The target is the phage ABA sandwich domain-containing protein.

Target sequence: MANLIPQIAQMLGVELGEEFKIKGYEEWFYKFDNDRVLMFKHNDDVKMPVAPVSVYVAFLALLRGECEIIKLPWKPKKGETYYTFALLGDKWVVRSSWWGGFPNEYALLDKGWVYRTCEKAQAALPAVAKEIGVEYEL

Starting nanobody: QVQLQESGGGLVQPGGSLRLSCAASGSIYSLDAVGWYRQVPGKERELVATILSIGLKAFADSARGRFTISRGNAKNTVYLQMNNLKPEDTAVYYCWSLRGSSPESSTWGQGTQVTVSS

Here is the predicted structure of the unmutated complex.
């Protein structure tokens, strides 16, 4: 029997293991694994989210085109390099770090200041600095 | 390693206020983050509030709107202003700092007890 999960994920524009939301069902996070679609909340100790019957309602609505996927911003994996803003003297600069999953890192992520590449962070810094009213250096 | 010393804990009635202070042995502006965790016996430490060197603040949902975090004029001090305290705020409060991305990059104070009870 052919496993269609990877094909369905690809058609919906998400990767296996990629977390997303579904418009209209935004209380939950969703992802595909090899065998199924998972519905969960971010409770870090949940080994496998229990999929209540309601996961199929949201998934069927998505497949019928009645709602849309909401792509989440990129989030680094633990140990992955990311770029953000930091203070050097009185000026904001771009700095690399490794994702540790600390609360300060999630604050940066929520603000939209976590970037995959140095170039993206550098491109964003002038506008961010102007909005906030701080000096910066590229 | 920076050393952290908390003060300002104590006993307060529900609805009351306390201000916690954290004195660092060096500038907090050279750290990635500084802030406060709390721990109820038998539970893991949880974030209360943090402030990054760039001034960005983050709060636990339970603290949002009631607690304020700020840096003192001296570059080595962080304050947690706790208003409208509730019994569920009872815990040991730890000053915490981070410089880097690994667990050994964290530094903790010794903790100060906050008790909210009638």
């Amino acid at each position: 029997m052919a496993n269609l999960i990877p094909q369905i994920a690809q058609m919906l524009g998400v990767e296996l293991g990629e977390e997303f939301k579904i418009k209209g069902y935004e209380e939950w996070f969703y992802k595909f694994d090899n065998d199924r679609v998972l519905m969960f909340k971010h409770n870090d100790d949940v080994k496998m989210p229990v999929a209540p019957v309601s996961v199929y309602v949201a998934f069927l609505a998505l497949l019928r085109g009645e709602c849309e996927i909401i792509k989440l911003p990129w989030k680094p994996k633990k140990g992955e390099t990311y770029y953000t803003f930091a203070l050097l003297g009185d000026k904001w600069v771009v700095r690399s770090s490794w994702w540790g999953g600390f609360p300060n890192e999630y604050a940066l992520l929520d603000k939209g200041w976590v970037y995959r590449t140095c170039e993206k962070a550098q491109a964003a810094l002038p506008a961010v600095a102007k909005e906030i009213g701080v000096e910066y250096e590229l | 390693q920076v050393q952290l010393q908390e003060s300002g804990g104590g006993l307060v009635q529900p609805g009351g206020s306390l201000r916690l202070s954290c004195a660092a042995s060096g500038s907090i502006y050279s750290l990635d983050a500084v802030g406060w965790y709390r721990q109820v016996p038998g539970k893991e430490r949880e974030l209360v509030a943090t402030i990054l060197s760039i001034g960005l603040k983050a709060f636990a949902d339970s603290a949002r709107g009631r607690f304020t975090i700020s840096r003192g004029n001296a570059k080595n001090t962080v304050y947690l202003q706790m208003n409208n305290l509730k019994p569920e705020d009872t815990a040991v409060y730890y000053c915490w700092s981070l410089r880097g991305s690994s667990p050994e990059s964290s530094t903790w104070g010794q903790g100060t007890q906050v008790t909210v009870s009638s």

All structures here are computed, so every effect on binding is a prediction rather than a measurement.

## Design 1: two CDR3 swaps

With S102G/E104P in CDR3, predicted affinity rises. Binder E104 has no steady partner, whereas proline rests against target W98 and F102, and its ring plausibly suits these aromatics. G102 only grazes target W98. Binder P103 also gains packing on that tryptophan, while S101 loses its hydrogen bond to target S97. Both swaps enter the baseline, their contributions unseparated.

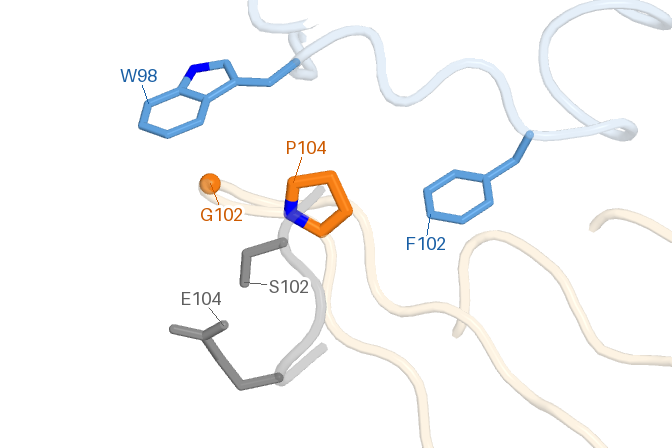
E104P/S102G near target W98 and F102, with the old binder laid onto the new pose, old side chains gray, new ones orange and target residues blue. Each close-up shows one of several predicted models, with close polar atoms joined by dashes; only those that persist from model to model count as bonds in the text.

## Design 2: position 103

P103F in CDR3 is predicted to weaken binding. The binder's proline sits against target W98, which phenylalanine hardly reaches despite its size. Proline's restraint on the backbone may help position the loop. The baseline keeps P103.

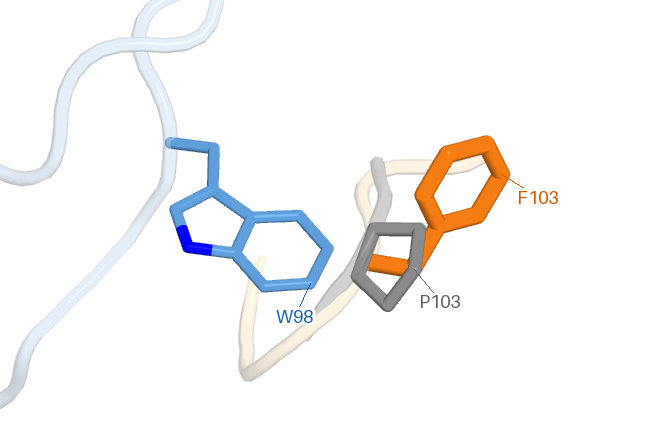
Binder P103F beside target W98.

## Design 3: three CDR2 swaps

T50P/L52I/L56Y is much less likely to bind, by the model. In the baseline, T50 meets target N104, L52 meets target N104 and L108, and L56 lies along target A107, L108 and K111, all on one helix. The variant cannot be placed reliably, so contacts do not identify the cause. All three swaps are dropped.

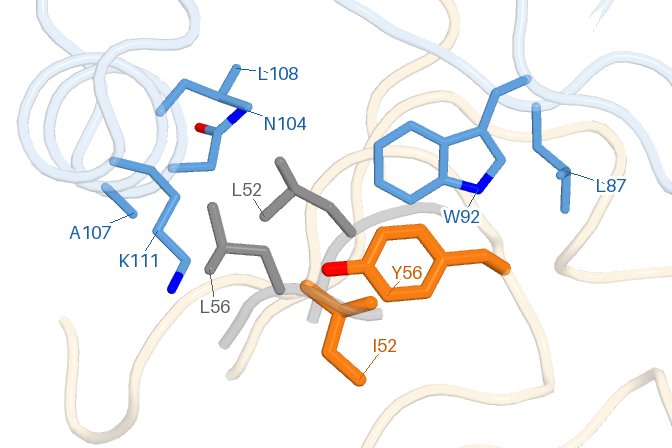
L56Y/L52I laid onto the earlier pose, near target N104, A107, L108 and K111.

## Design 4: position 106

The predicted effect of S106Q in CDR3 is strongly positive. Serine makes no lasting contact, but glutamine lies against target F102, probably because it is long enough to reach the ring. Binder W96 also picks up target P103, while T50 leaves target N104. Q106 is carried forward.

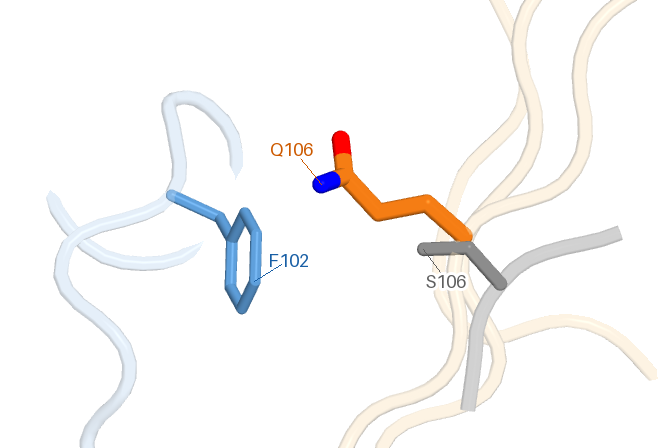
S106Q beside target F102.

## Design 5: positions 53, 54 and 98

S53N/I54V/L98N, spanning CDR2 and CDR3, makes the modelled interaction stronger. Where S53 only brushes target L87, N53 hydrogen-bonds to its backbone and packs against target A86. V54 keeps target A86 and W92, trading target L87 and W113 for F85. N98 retains leucine's contact with target F102 and adds a hydrogen bond to target N104.

Binder L52 also gains target A107, and binder W96 gains target F102. The new amides may help by adding hydrogen bonds while still packing, though no swap is isolated. All three join the baseline.

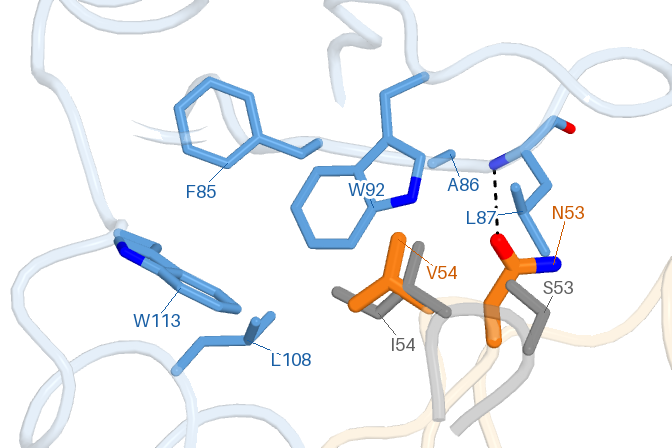
I54V/S53N among target F85, A86, L87, W92 and W113.

## Design 6: positions 50 and 52

Predicted affinity falls sharply with T50L/L52K in CDR2. Baseline T50 has no steady contact, while L52 sits against target N104, A107 and L108. No dependable binding pose emerges for the variant. Burying lysine's charge on this largely nonpolar patch could be costly, but T50L may also contribute. The baseline stands.

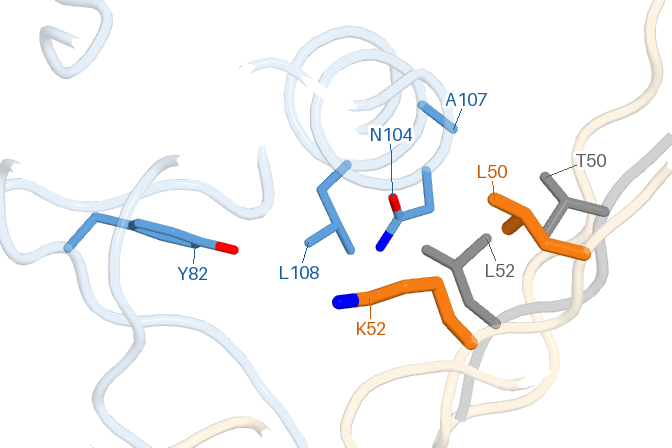
L52K/T50L near target Y82, N104, A107 and L108.

## Design 7: positions 54 and 98

V54Y/N98L, in CDR2 and CDR3, is predicted to weaken binding greatly. The variant's placement is uncertain. Tyrosine may be too large for valine's site against target F85, A86 and W92, and leucine cannot make asparagine's side-chain hydrogen bond to target N104. Earlier baselines accommodate L98, which casts more suspicion on Y54. Neither swap is kept.

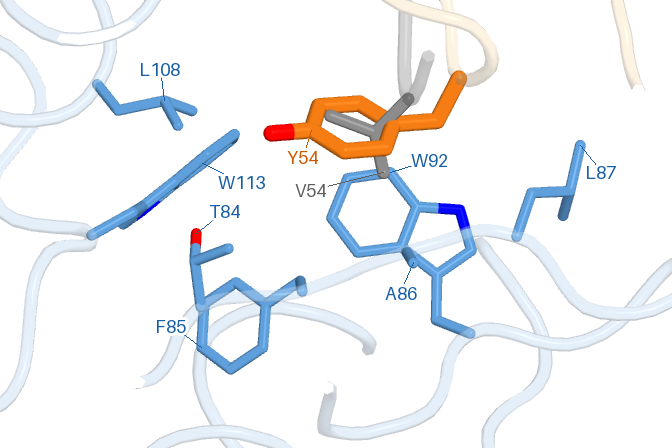
V54Y among target F85, A86, W92 and W113.

## Design 8: positions 52, 102 and 106

With L52S/G102L/Q106L, across CDR2 and CDR3, the modelled interaction gets much weaker. In the baseline, L52 covers the target helix, G102 skims target W98 and Q106 meets target F102. Serine would offer the helix less nonpolar surface, but without a trustworthy pose the cause remains open. The baseline is unchanged.

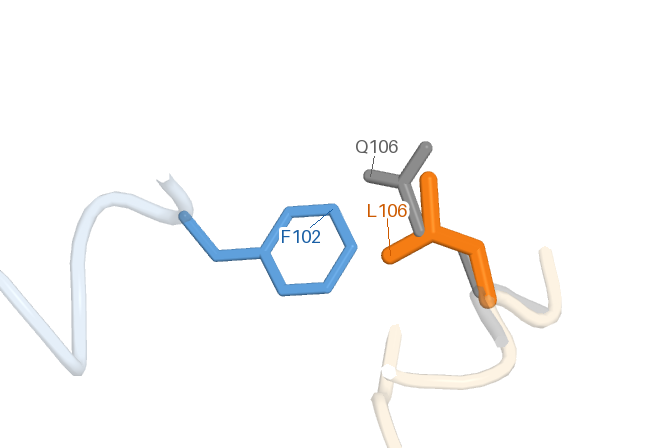
Q106L laid onto the earlier pose beside target F102.

## Design 9: positions 96 and 104

W96R/P104L in CDR3 has a strongly negative predicted effect. Binder W96 rests on target F102 and P103, whereas arginine only grazes target F102 and N104. L104 holds none of proline's contacts with target W98, G100 and F102, and binder P103 loses target W98. New contacts from binder V54 and S101 apparently cannot offset the lost ring packing. Both swaps are discarded.

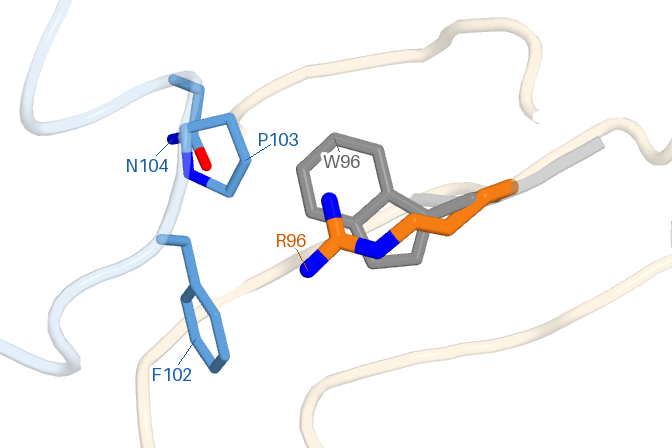
W96R near target F102, P103 and N104.

## Design 10: position 101

S101M in CDR3 leaves predicted affinity about the same. Neither residue contacts the target steadily, so methionine's extra nonpolar surface seems to go unused. The baseline retains serine.

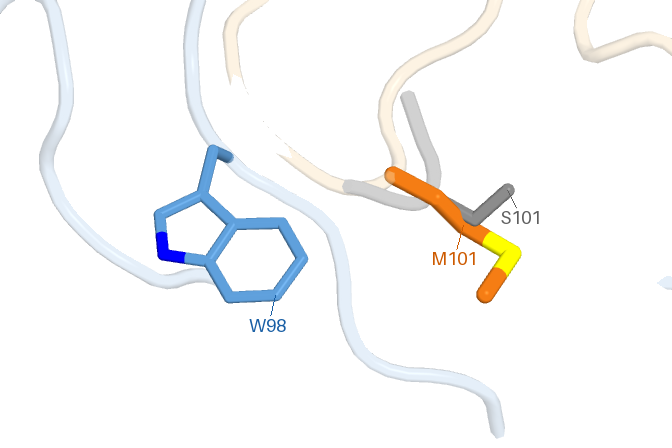
S101M with target W98.

## Design 11: positions 32, 54 and 104

By the model, D32A/V54L/P104H, with a swap in each CDR, is far less likely to bind. Position 32 makes only glancing contact before and after. L54 keeps valine's partners and adds target W113, while binder N53 shifts its packing from target A86 to L87.

H104 loses all of proline's contacts. Binder W96 also leaves target F102, and binder S101 replaces P103 against target W98. Disturbed CDR3 packing is a plausible cause, though not an isolated one. None of the swaps is retained.

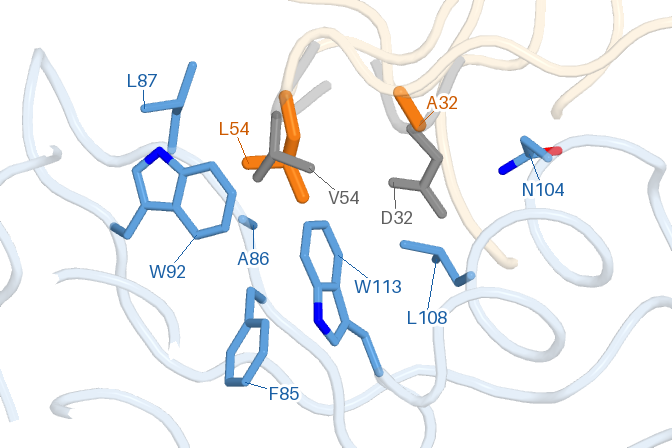
V54L/D32A with target F85, A86, W92, N104 and W113.

## Design 12: positions 33 and 98

With A33F/N98I, in CDR1 and CDR3, predicted affinity falls steeply. Both original residues meet target N104, alanine by packing and asparagine by a hydrogen bond. The variant has no reliable pose. Phenylalanine may crowd the site, and isoleucine lacks the amide for that bond. The baseline stays.

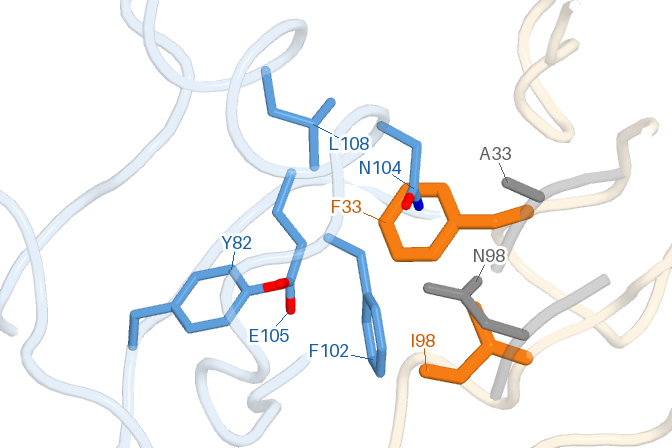
A33F/N98I near target Y82, F102, N104 and L108.

## Design 13: position 29

The predicted effect of Y29F in CDR1 is roughly neutral. Either ring lies against target L87, suggesting that the hydroxyl adds little. Y29 remains in the baseline.

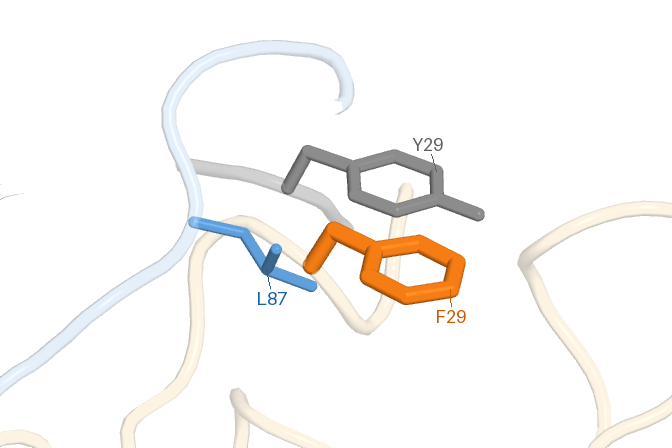
Y29F beside target L87.

## Design 14: three consecutive CDR3 swaps

G100P/S101M/G102S is predicted to strengthen binding. P100 gives up glycine's backbone hydrogen bond to target S97 and skims the target strand from R95 to W98. M101 just brushes target W98, while S102 packs against it more fully than glycine does.

Binder D32 gains a hydrogen bond to target S97, and P104 extends to target G79 and W99. Binder L52, L56 and P103 lose target A107, L108 and W98, respectively. The swaps may together settle the loop into a better fit, and all enter the baseline.

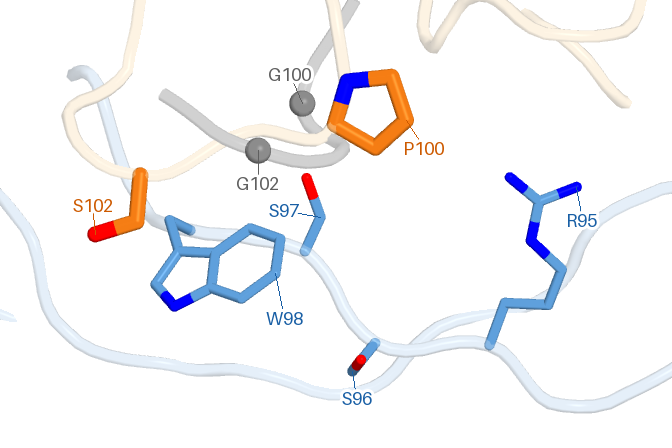
G100P/G102S along target R95, S96, S97 and W98.

## Design 15: glutamine at 104

P104Q in CDR3 makes the modelled interaction weaker. Proline nestles among target G79, W98, W99, G100 and F102, while glutamine finds no steady partner. Binder D32 loses its bond to target S97 and binder S102 leaves target W98, although L52 regains target A107. A flexible polar chain seems a poor substitute for the compact ring, so P104 stays.

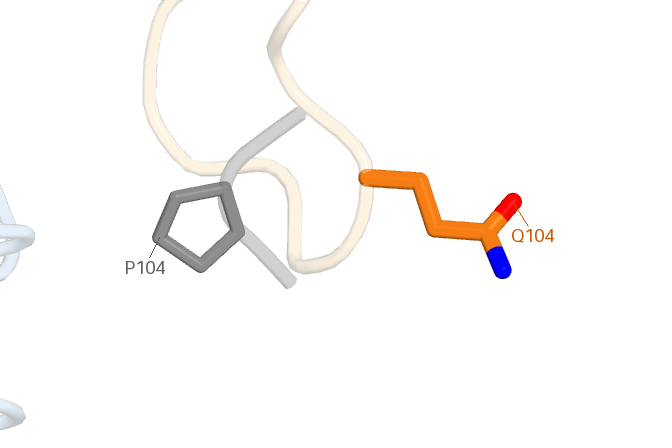
P104Q with the old binder laid onto the new pose and no target residue close enough to draw.

## Design 16: leucine at 104

Predicted affinity falls with P104L in CDR3. Leucine only brushes target W98, W99, G100 and F102. Again binder D32 loses its hydrogen bond and L52 regains target A107. Nonpolar character alone appears insufficient, pointing to proline's shape or rigidity. The loss is milder than in design 9, hinting that W96R adds harm there, though the baselines differ. P104 is kept.

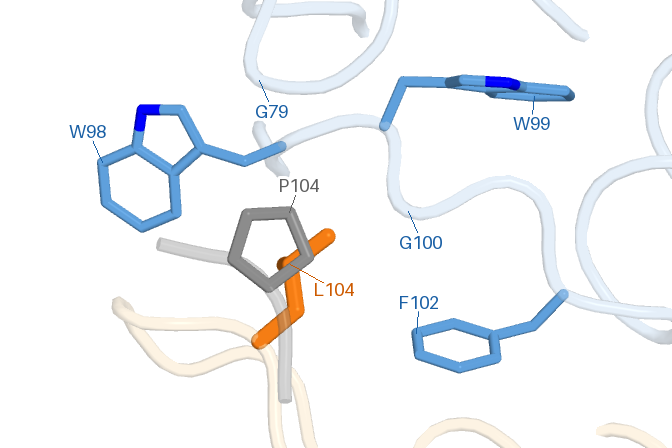
P104L near target G79, W98, W99, G100 and F102.

## What the target wants

Design 14 is the best overall, with predicted affinity far above the start and a confidently modelled interface. It carries S53N/I54V/L98N/G100P/S101M/E104P/S106Q, with position 102 back to serine.

Final nanobody: QVQLQESGGGLVQPGGSLRLSCAASGSIYSLDAVGWYRQVPGKERELVATILNVGLKAFADSARGRFTISRGNAKNTVYLQMNNLKPEDTAVYYCWSNRPMSPPSQTWGQGTQVTVSS

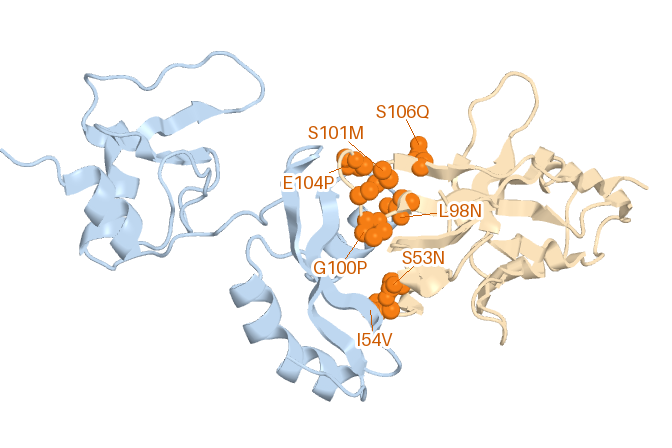
The final complex, with the target pale blue, the binder pale orange and side chains that differ from the start as orange spheres.

The predictions favor a CDR3 fitted closely around target W98 and F102. Single swaps support proline at binder 103 and 104 and glutamine's reach at 106. Combined swaps suggest an aromatic at 96 and asparagines at 98 and 53, which hydrogen-bond to target N104 and the target L87 backbone, respectively.

Less directly, they favor modest aliphatic side chains elsewhere: binder A33, L52 and L56 along the target helix, and V54 against target F85, A86 and W92. Binder D32 bonds to target S97, and the untested framework residue L47 rests on target P103. Binder position 29 accepts tyrosine or phenylalanine, and 101 serine or methionine.

The predictions argue against replacing binder P103 or P104. They also disfavor combinations that put charged or small polar residues at 52, arginine at 96 or large aromatics at 33 or 54, though none of these is tested alone.